A binder for this glycosyl transferase family 28 C-terminal domain-containing protein, from the Terrabacteria group, had to meet two kinds of surface at once. One was a terminal helix whose hydrophobic side chains lay beside glutamates, and the other was a region of loops and helices rich in hydrogen-bonding groups. Covering nonpolar surface is generally favorable, but taking water from a polar group is costly unless a new partner replaces it. All structures and gains or losses in binding described here were computed, and none was checked by experiment.

Target sequence: MILVLLGTQNNSFHRLLEEVEKNIKNKTIQEEVIVQAGYTKFESKNMKIIDLMSKEELAEYQDKASLIITHGGVGSIISSIEKGKKVIAVPRKHEYGEHVNNHQIQIIKDFTDKGYIIGIENVEDLHDAIIKSKTFEPIKYQPNNSKMLKIIENFIENI

Starting binder sequence: SLQLQAFIFLVSLSDEERSRASRRLLGKVAARRRKVANSDMSDAKKERAFRRLDKVERMINKIDDAIAKGLEPDFDDVADFDFDDD

Computed backbone of the complex, before any changes:
Amino acid sequence: MILVLLGTQNNSFHRLLEEVEKNIKNKTIQEEVIVQAGYTKFESKNMKIIDLMSKEELAEYQDKASLIITHGGVGSIISSIEKGKKVIAVPRKHEYGEHVNNHQIQIIKDFTDKGYIIGIENVEDLHDAIIKSKTFEPIKYQPNNSKMLKIIENFIENI
Amino acid sequence: SLQLQAFIFLVSLSDEERSRASRRLLGKVAARRRKVANSDMSDAKKERAFRRLDKVERMINKIDDAIAKGLEPDFDDVADFDFDDD
């Protein structure tokens, strides 16, 4: 199944679900689609829309997914790639009222440049990203938690 | 940026690991605050240090609060806590 993550932010990301629906209707997507919609209101007979998921429900859907399509939330990206999942990330944009700023564009670029995800900037590119995902081999996400903790502690100690 | 790295680190931990890391980091903030208060720094330097320490504390607490409420932590809630790299 394909899992779509919009996160739990208050702003709507209706544009992404419109594009996912187009890809279902044109048969690019032939799998079941389950959506964590958050506060996005969207009606479709082609997708299972779930407003909010518990942490356990989300983890179960992430484990079952063959592909995850997500907004540029760091939490959604990290929890997906930690499970070794193929991820397409699409940024929320300020100009569409989807976010207070455009920081998701840079977040997605950073993970894309490191080979962890397939980042796209425009929803119209979702079709090609889905096709690319079938052969995409993500670099395994293995952060060094001890090193990260030391970097943060050293920053604090030298304030 | 350090803010993004710290955010990624805290978000990537299990709940138990994150609680332990948050408490440890908040302890470091408190210890550094005491050292700055007792230092020979000028008042202006002390104020800058306290503002930066407050930013770290608020960042950690916002991440913990979001997770406790079952919400996805939002980097943009903490991105305005810019830490100077100087």

The 86-residue starting minibinder placed three helices against the target's terminal helix, touching it from N145 to the chain's end at I159. Binder helix 1 also reached target V74, I78 and F111, while the binder's tail met target T8, S76 and H103, among others. This design was the first baseline, and only an improvement replaced a baseline.

The first round combined the binder edits L13M and L53S, and predicted affinity fell. Loop residue 13, which had grazed target N145, now lay against target L149. In helix 3, serine kept little of leucine's contact with target I159. Lost hydrophobic cover may have outweighed the new contact, although the edits were not separated.

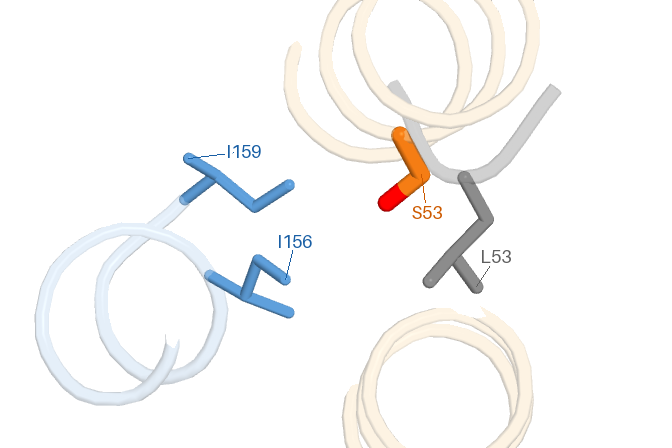
L53S near target I156 and I159, with the old side chain in gray, the new one in orange and target residues in blue. Here and below, any dashes link polar atoms that lie close in one sampled model; only those that persist from model to model count as bonds in the text.

Round two tried R18K in helix 2, which was predicted to be harmful. Arginine had no lasting target contact, whereas lysine brought its positive charge close to target K55, suggesting repulsion. Binder D76 also lost its hold on target H103, though new contacts appeared elsewhere.

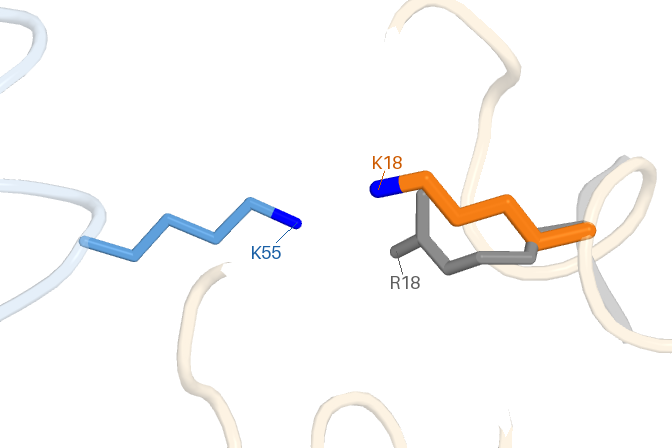
R18K beside target K55.

In round three, D80P was made in the tail, and predicted affinity rose. Neither residue made steady contact with the target, so the effect was probably indirect, perhaps through a stiffer backbone. Binder V11, S12 and F75 gained contacts with target V74, I78 and H103, respectively, while binder I8 left target I78. The edit entered the baseline.

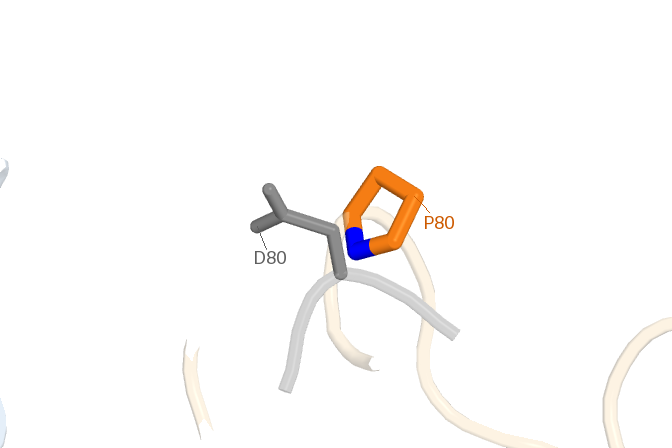
D80P, with no target residue near enough to be drawn.

Round four paired F9H with V11T in helix 1, and predicted affinity fell sharply. Phenylalanine had rested among target N145, M148, L149 and I152. Histidine hydrogen-bonded to target N145 and reached P143, but gave up L149 and I152. Threonine lost valine's contact with target V74, and the binder shifted on the target. A new hydrogen bond apparently could not repay making two hydrophobic positions more polar.

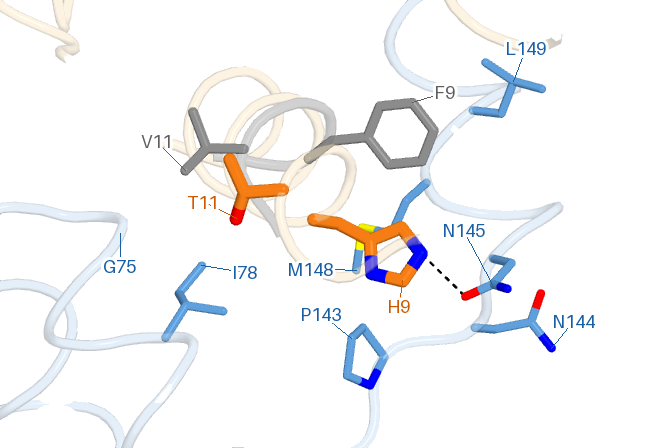
F9H and V11T with target G75, I78, P143, N145, M148 and L149.

K28Y, in helix 2, was the edit of round five and was predicted to be harmless but no improvement. Lysine had lain along target E153 and I156 and formed a salt bridge with E157. Tyrosine touched all three without the bridge, so ring packing may have compensated for the lost charge pair. The baseline kept lysine.

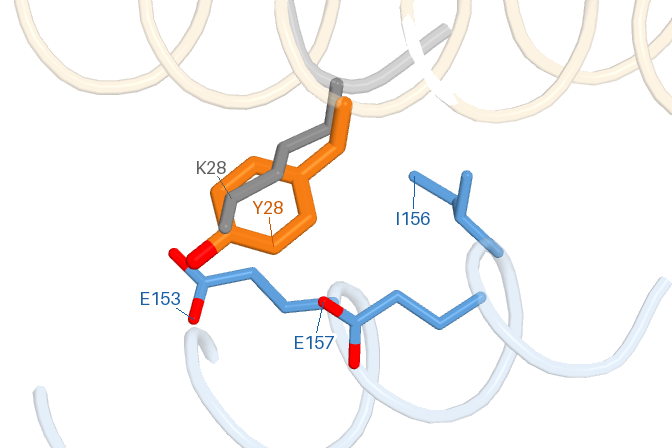
K28Y with target E153, I156 and E157.

Round six tested L53A alone, and it was predicted to be very harmful. Alanine scarcely reached target I159, and helix 1 contacts rearranged, with binder L2 leaving target F155 and binder F7 leaving target V74. Together with the serine variant, this suggested that position 53 needed a side chain long enough to cover the end of the target chain.

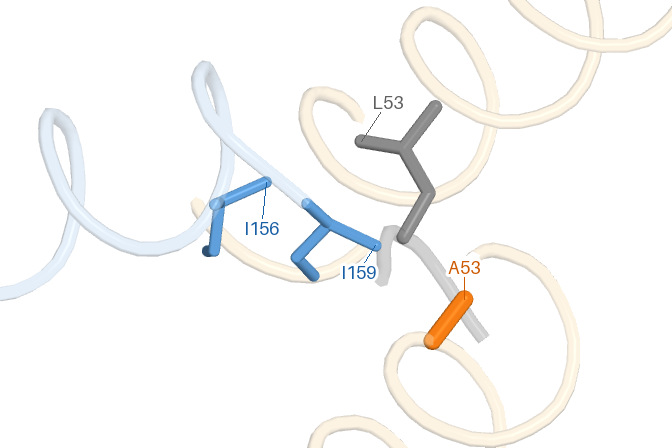
L53A near target I156 and I159.

With R32Q and D74E in round seven, predicted affinity rose. In helix 2, glutamine preserved arginine's packing against target I156 and E157 and its hydrogen bond to the E157 backbone, losing the one to I159. In the tail, the longer glutamate settled against target H99, which aspartate had only brushed. Binder L4 also gained contact with target D110, and binder Q5 a hydrogen bond to target K114. Neither edit could be credited alone, and both were carried forward.

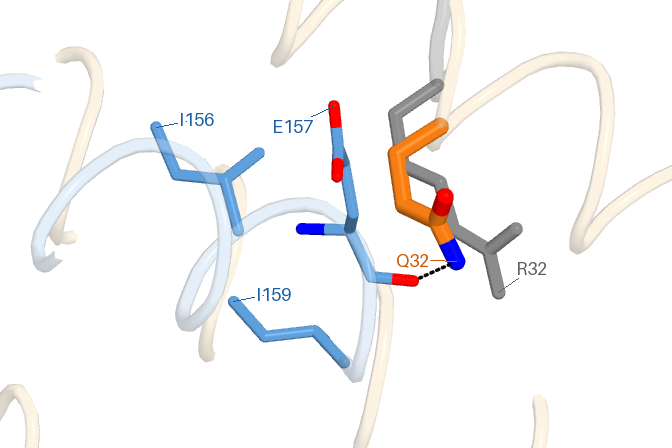
R32Q with target I156, E157 and I159.

Round eight introduced R24E and L71I, and predicted affinity fell steeply. The helix 2 arginine had lain against target L149 and formed a salt bridge with E153. Glutamate instead put a negative charge beside that acid, a likely source of repulsion. In the tail, isoleucine lost leucine's faint contact with target T8, and neighboring binder E72 lost contacts with target G73 and G75, so both edits may have contributed.

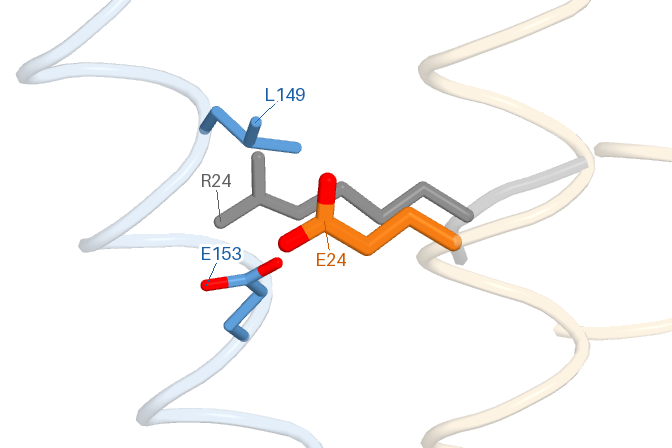
R24E with target L149 and E153.

The ninth round's pair, L2M and A66L, was predicted to be harmful. Methionine in helix 1 added target I151 and I152 to leucine's contact with F155, while position 66 in helix 3 made no steady target contact in either form. However, the links from binder L4 and Q5 to target D110 and K114 disappeared. More packing at one position may have come at its neighbors' expense.

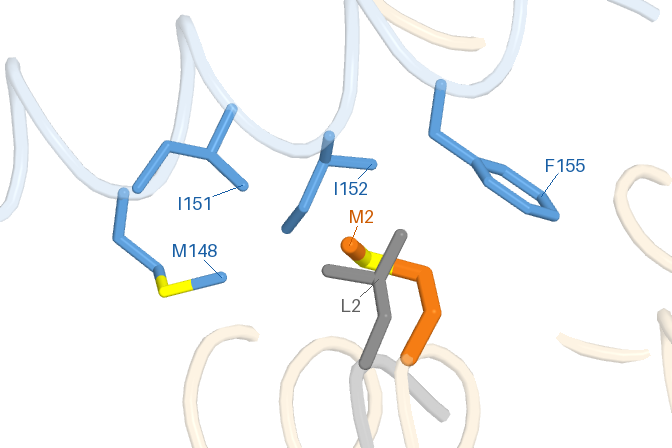
L2M among target M148, I151, I152 and F155.

In round ten, M41R accompanied L71I, and predicted affinity fell. The loop arginine hydrogen-bonded to the backbone of target I159, which methionine had hardly reached. Position 71 again lost target T8, and binder E72 again left target G73. The recurrence cast suspicion on L71I, whose branching near the backbone could alter a loop, but this edit was not isolated.

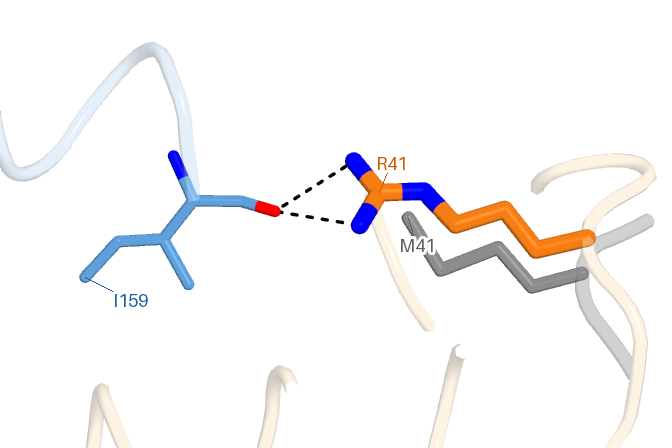
M41R beside target I159.

Round eleven brought F7M and G70N, which together were predicted to be helpful. Methionine retained the helix 1 contact with target V74, and the loop asparagine lightly touched target T8 and K55, where glycine had no steady partner. Binder L4 and V11 gained target I107 and I78, and binder S12 hydrogen-bonded to target Y141, although some other packing was lost. The flexible methionine may have let helix 1 settle more closely, but asparagine could also have mattered. Both joined the baseline.

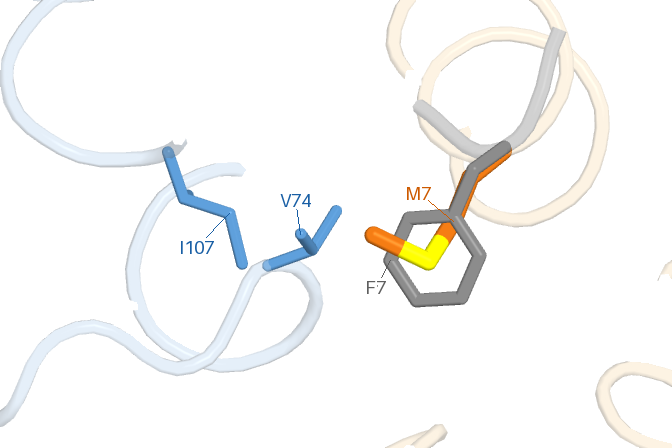
F7M with target V74 and I107.

When round twelve combined F9W and R24F, predicted affinity fell. Tryptophan kept target M148, L149 and I152 but lost N145. Phenylalanine at position 24 still touched target L149 and E153, yet could form no salt bridge. Either a poorer fit of the larger ring or the missing charge could explain the result.

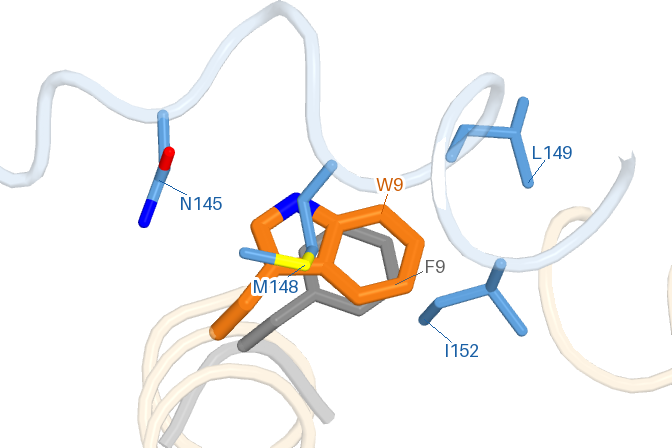
F9W among target N145, M148, L149 and I152.

Round thirteen, with K28W and M41I, was predicted to be strongly harmful. Tryptophan exchanged the salt bridge to target E157 for a hydrogen bond to E153, and isoleucine lost the marginal contact with target I159. Binder Q5 parted from target D110, K114 and M148. Since tyrosine had been tolerated at position 28, the lost bridge alone seemed an insufficient cause, leaving tryptophan's bulk or M41I as candidates.

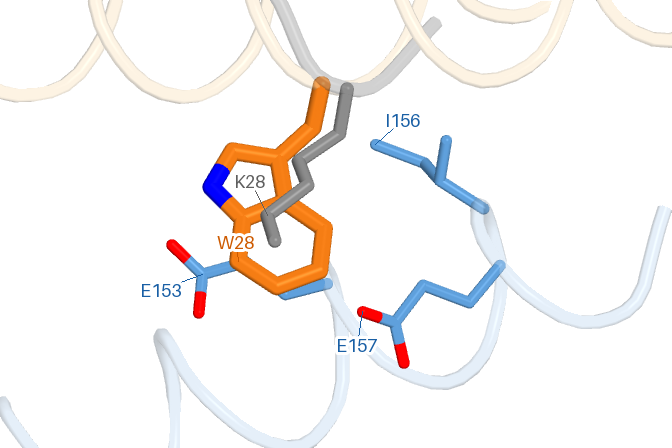
K28W with target E153, I156 and E157.

In round fourteen, L25K and V78E were made, and predicted affinity fell greatly. Leucine in helix 2 had nestled against target L149 and I152, while the tail valine had skimmed target H103. The edited binder could not be placed reliably, so its contacts were unknown. Forcing a charged lysine into a hydrophobic patch was a plausible but unproven cause.

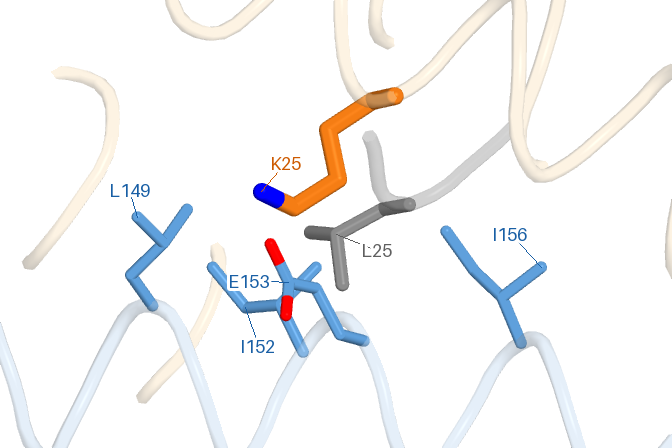
L25K with target L149, I152, E153 and I156.

Round fifteen tried Q32R and P80E, and predicted affinity held about level. Arginine regained its hydrogen bond to the backbone of target I159, and position 80 still had no steady target contact. Thus glutamine and proline could be replaced together without evident cost, even though each had arrived in an improving round. The baseline stayed unchanged.

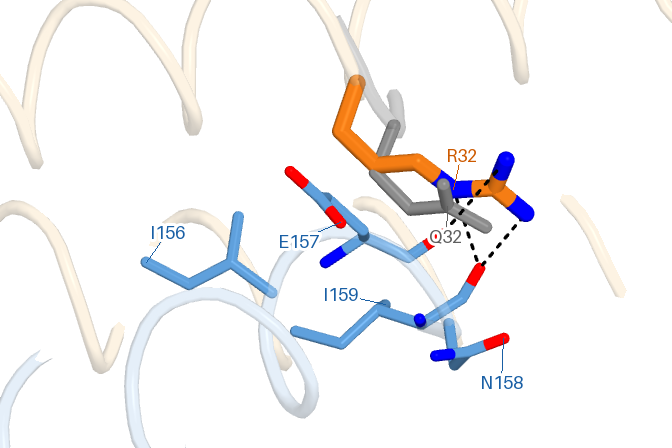
Q32R with target I156, E157, N158 and I159.

The best design was therefore that of round eleven, carrying F7M, R32Q, G70N, D74E and D80P. It was predicted to be far better than the start, and its interface was modelled with confidence.

Final binder sequence: SLQLQAMIFLVSLSDEERSRASRRLLGKVAAQRRKVANSDMSDAKKERAFRRLDKVERMINKIDDAIAKNLEPEFDDVAPFDFDDD

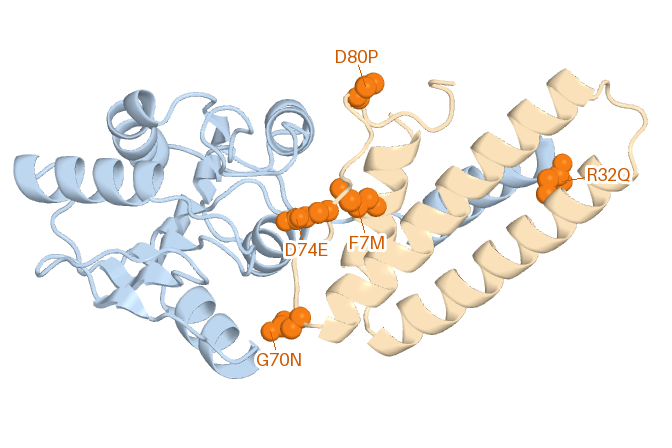
The final complex, with the target in pale blue, the binder in pale orange and side chains that differ from the start as orange spheres.

Overall, the predictions favored hydrophobic cover along the target's terminal helix: binder F9 against target M148, L149 and I152, binder L25 against target L149 and I152, and a leucine-sized residue at binder position 53 against target I159. At the acidic edge, they favored binder R24 opposite target E153, while accepting lysine or tyrosine at binder position 28 and glutamine or arginine at 32. Beyond that helix, the best model used nonpolar binder M7 and V11 on target V74, and polar binder Q5, S12 and E72 for hydrogen bonds to target D110 and K114, Y141, and V74 through S76, respectively.

The clearest edit to avoid was shortening binder L53. Paired edits also argued, less directly, against polar or charged residues at binder positions 9, 11 and 25, loss of the positive charge at 24, tryptophan at 9 or 28, and isoleucine at 71. An extra local contact was often not enough to raise predicted affinity, and the favored designs kept the hydrophobic anchors while extending the contacts of helix 1.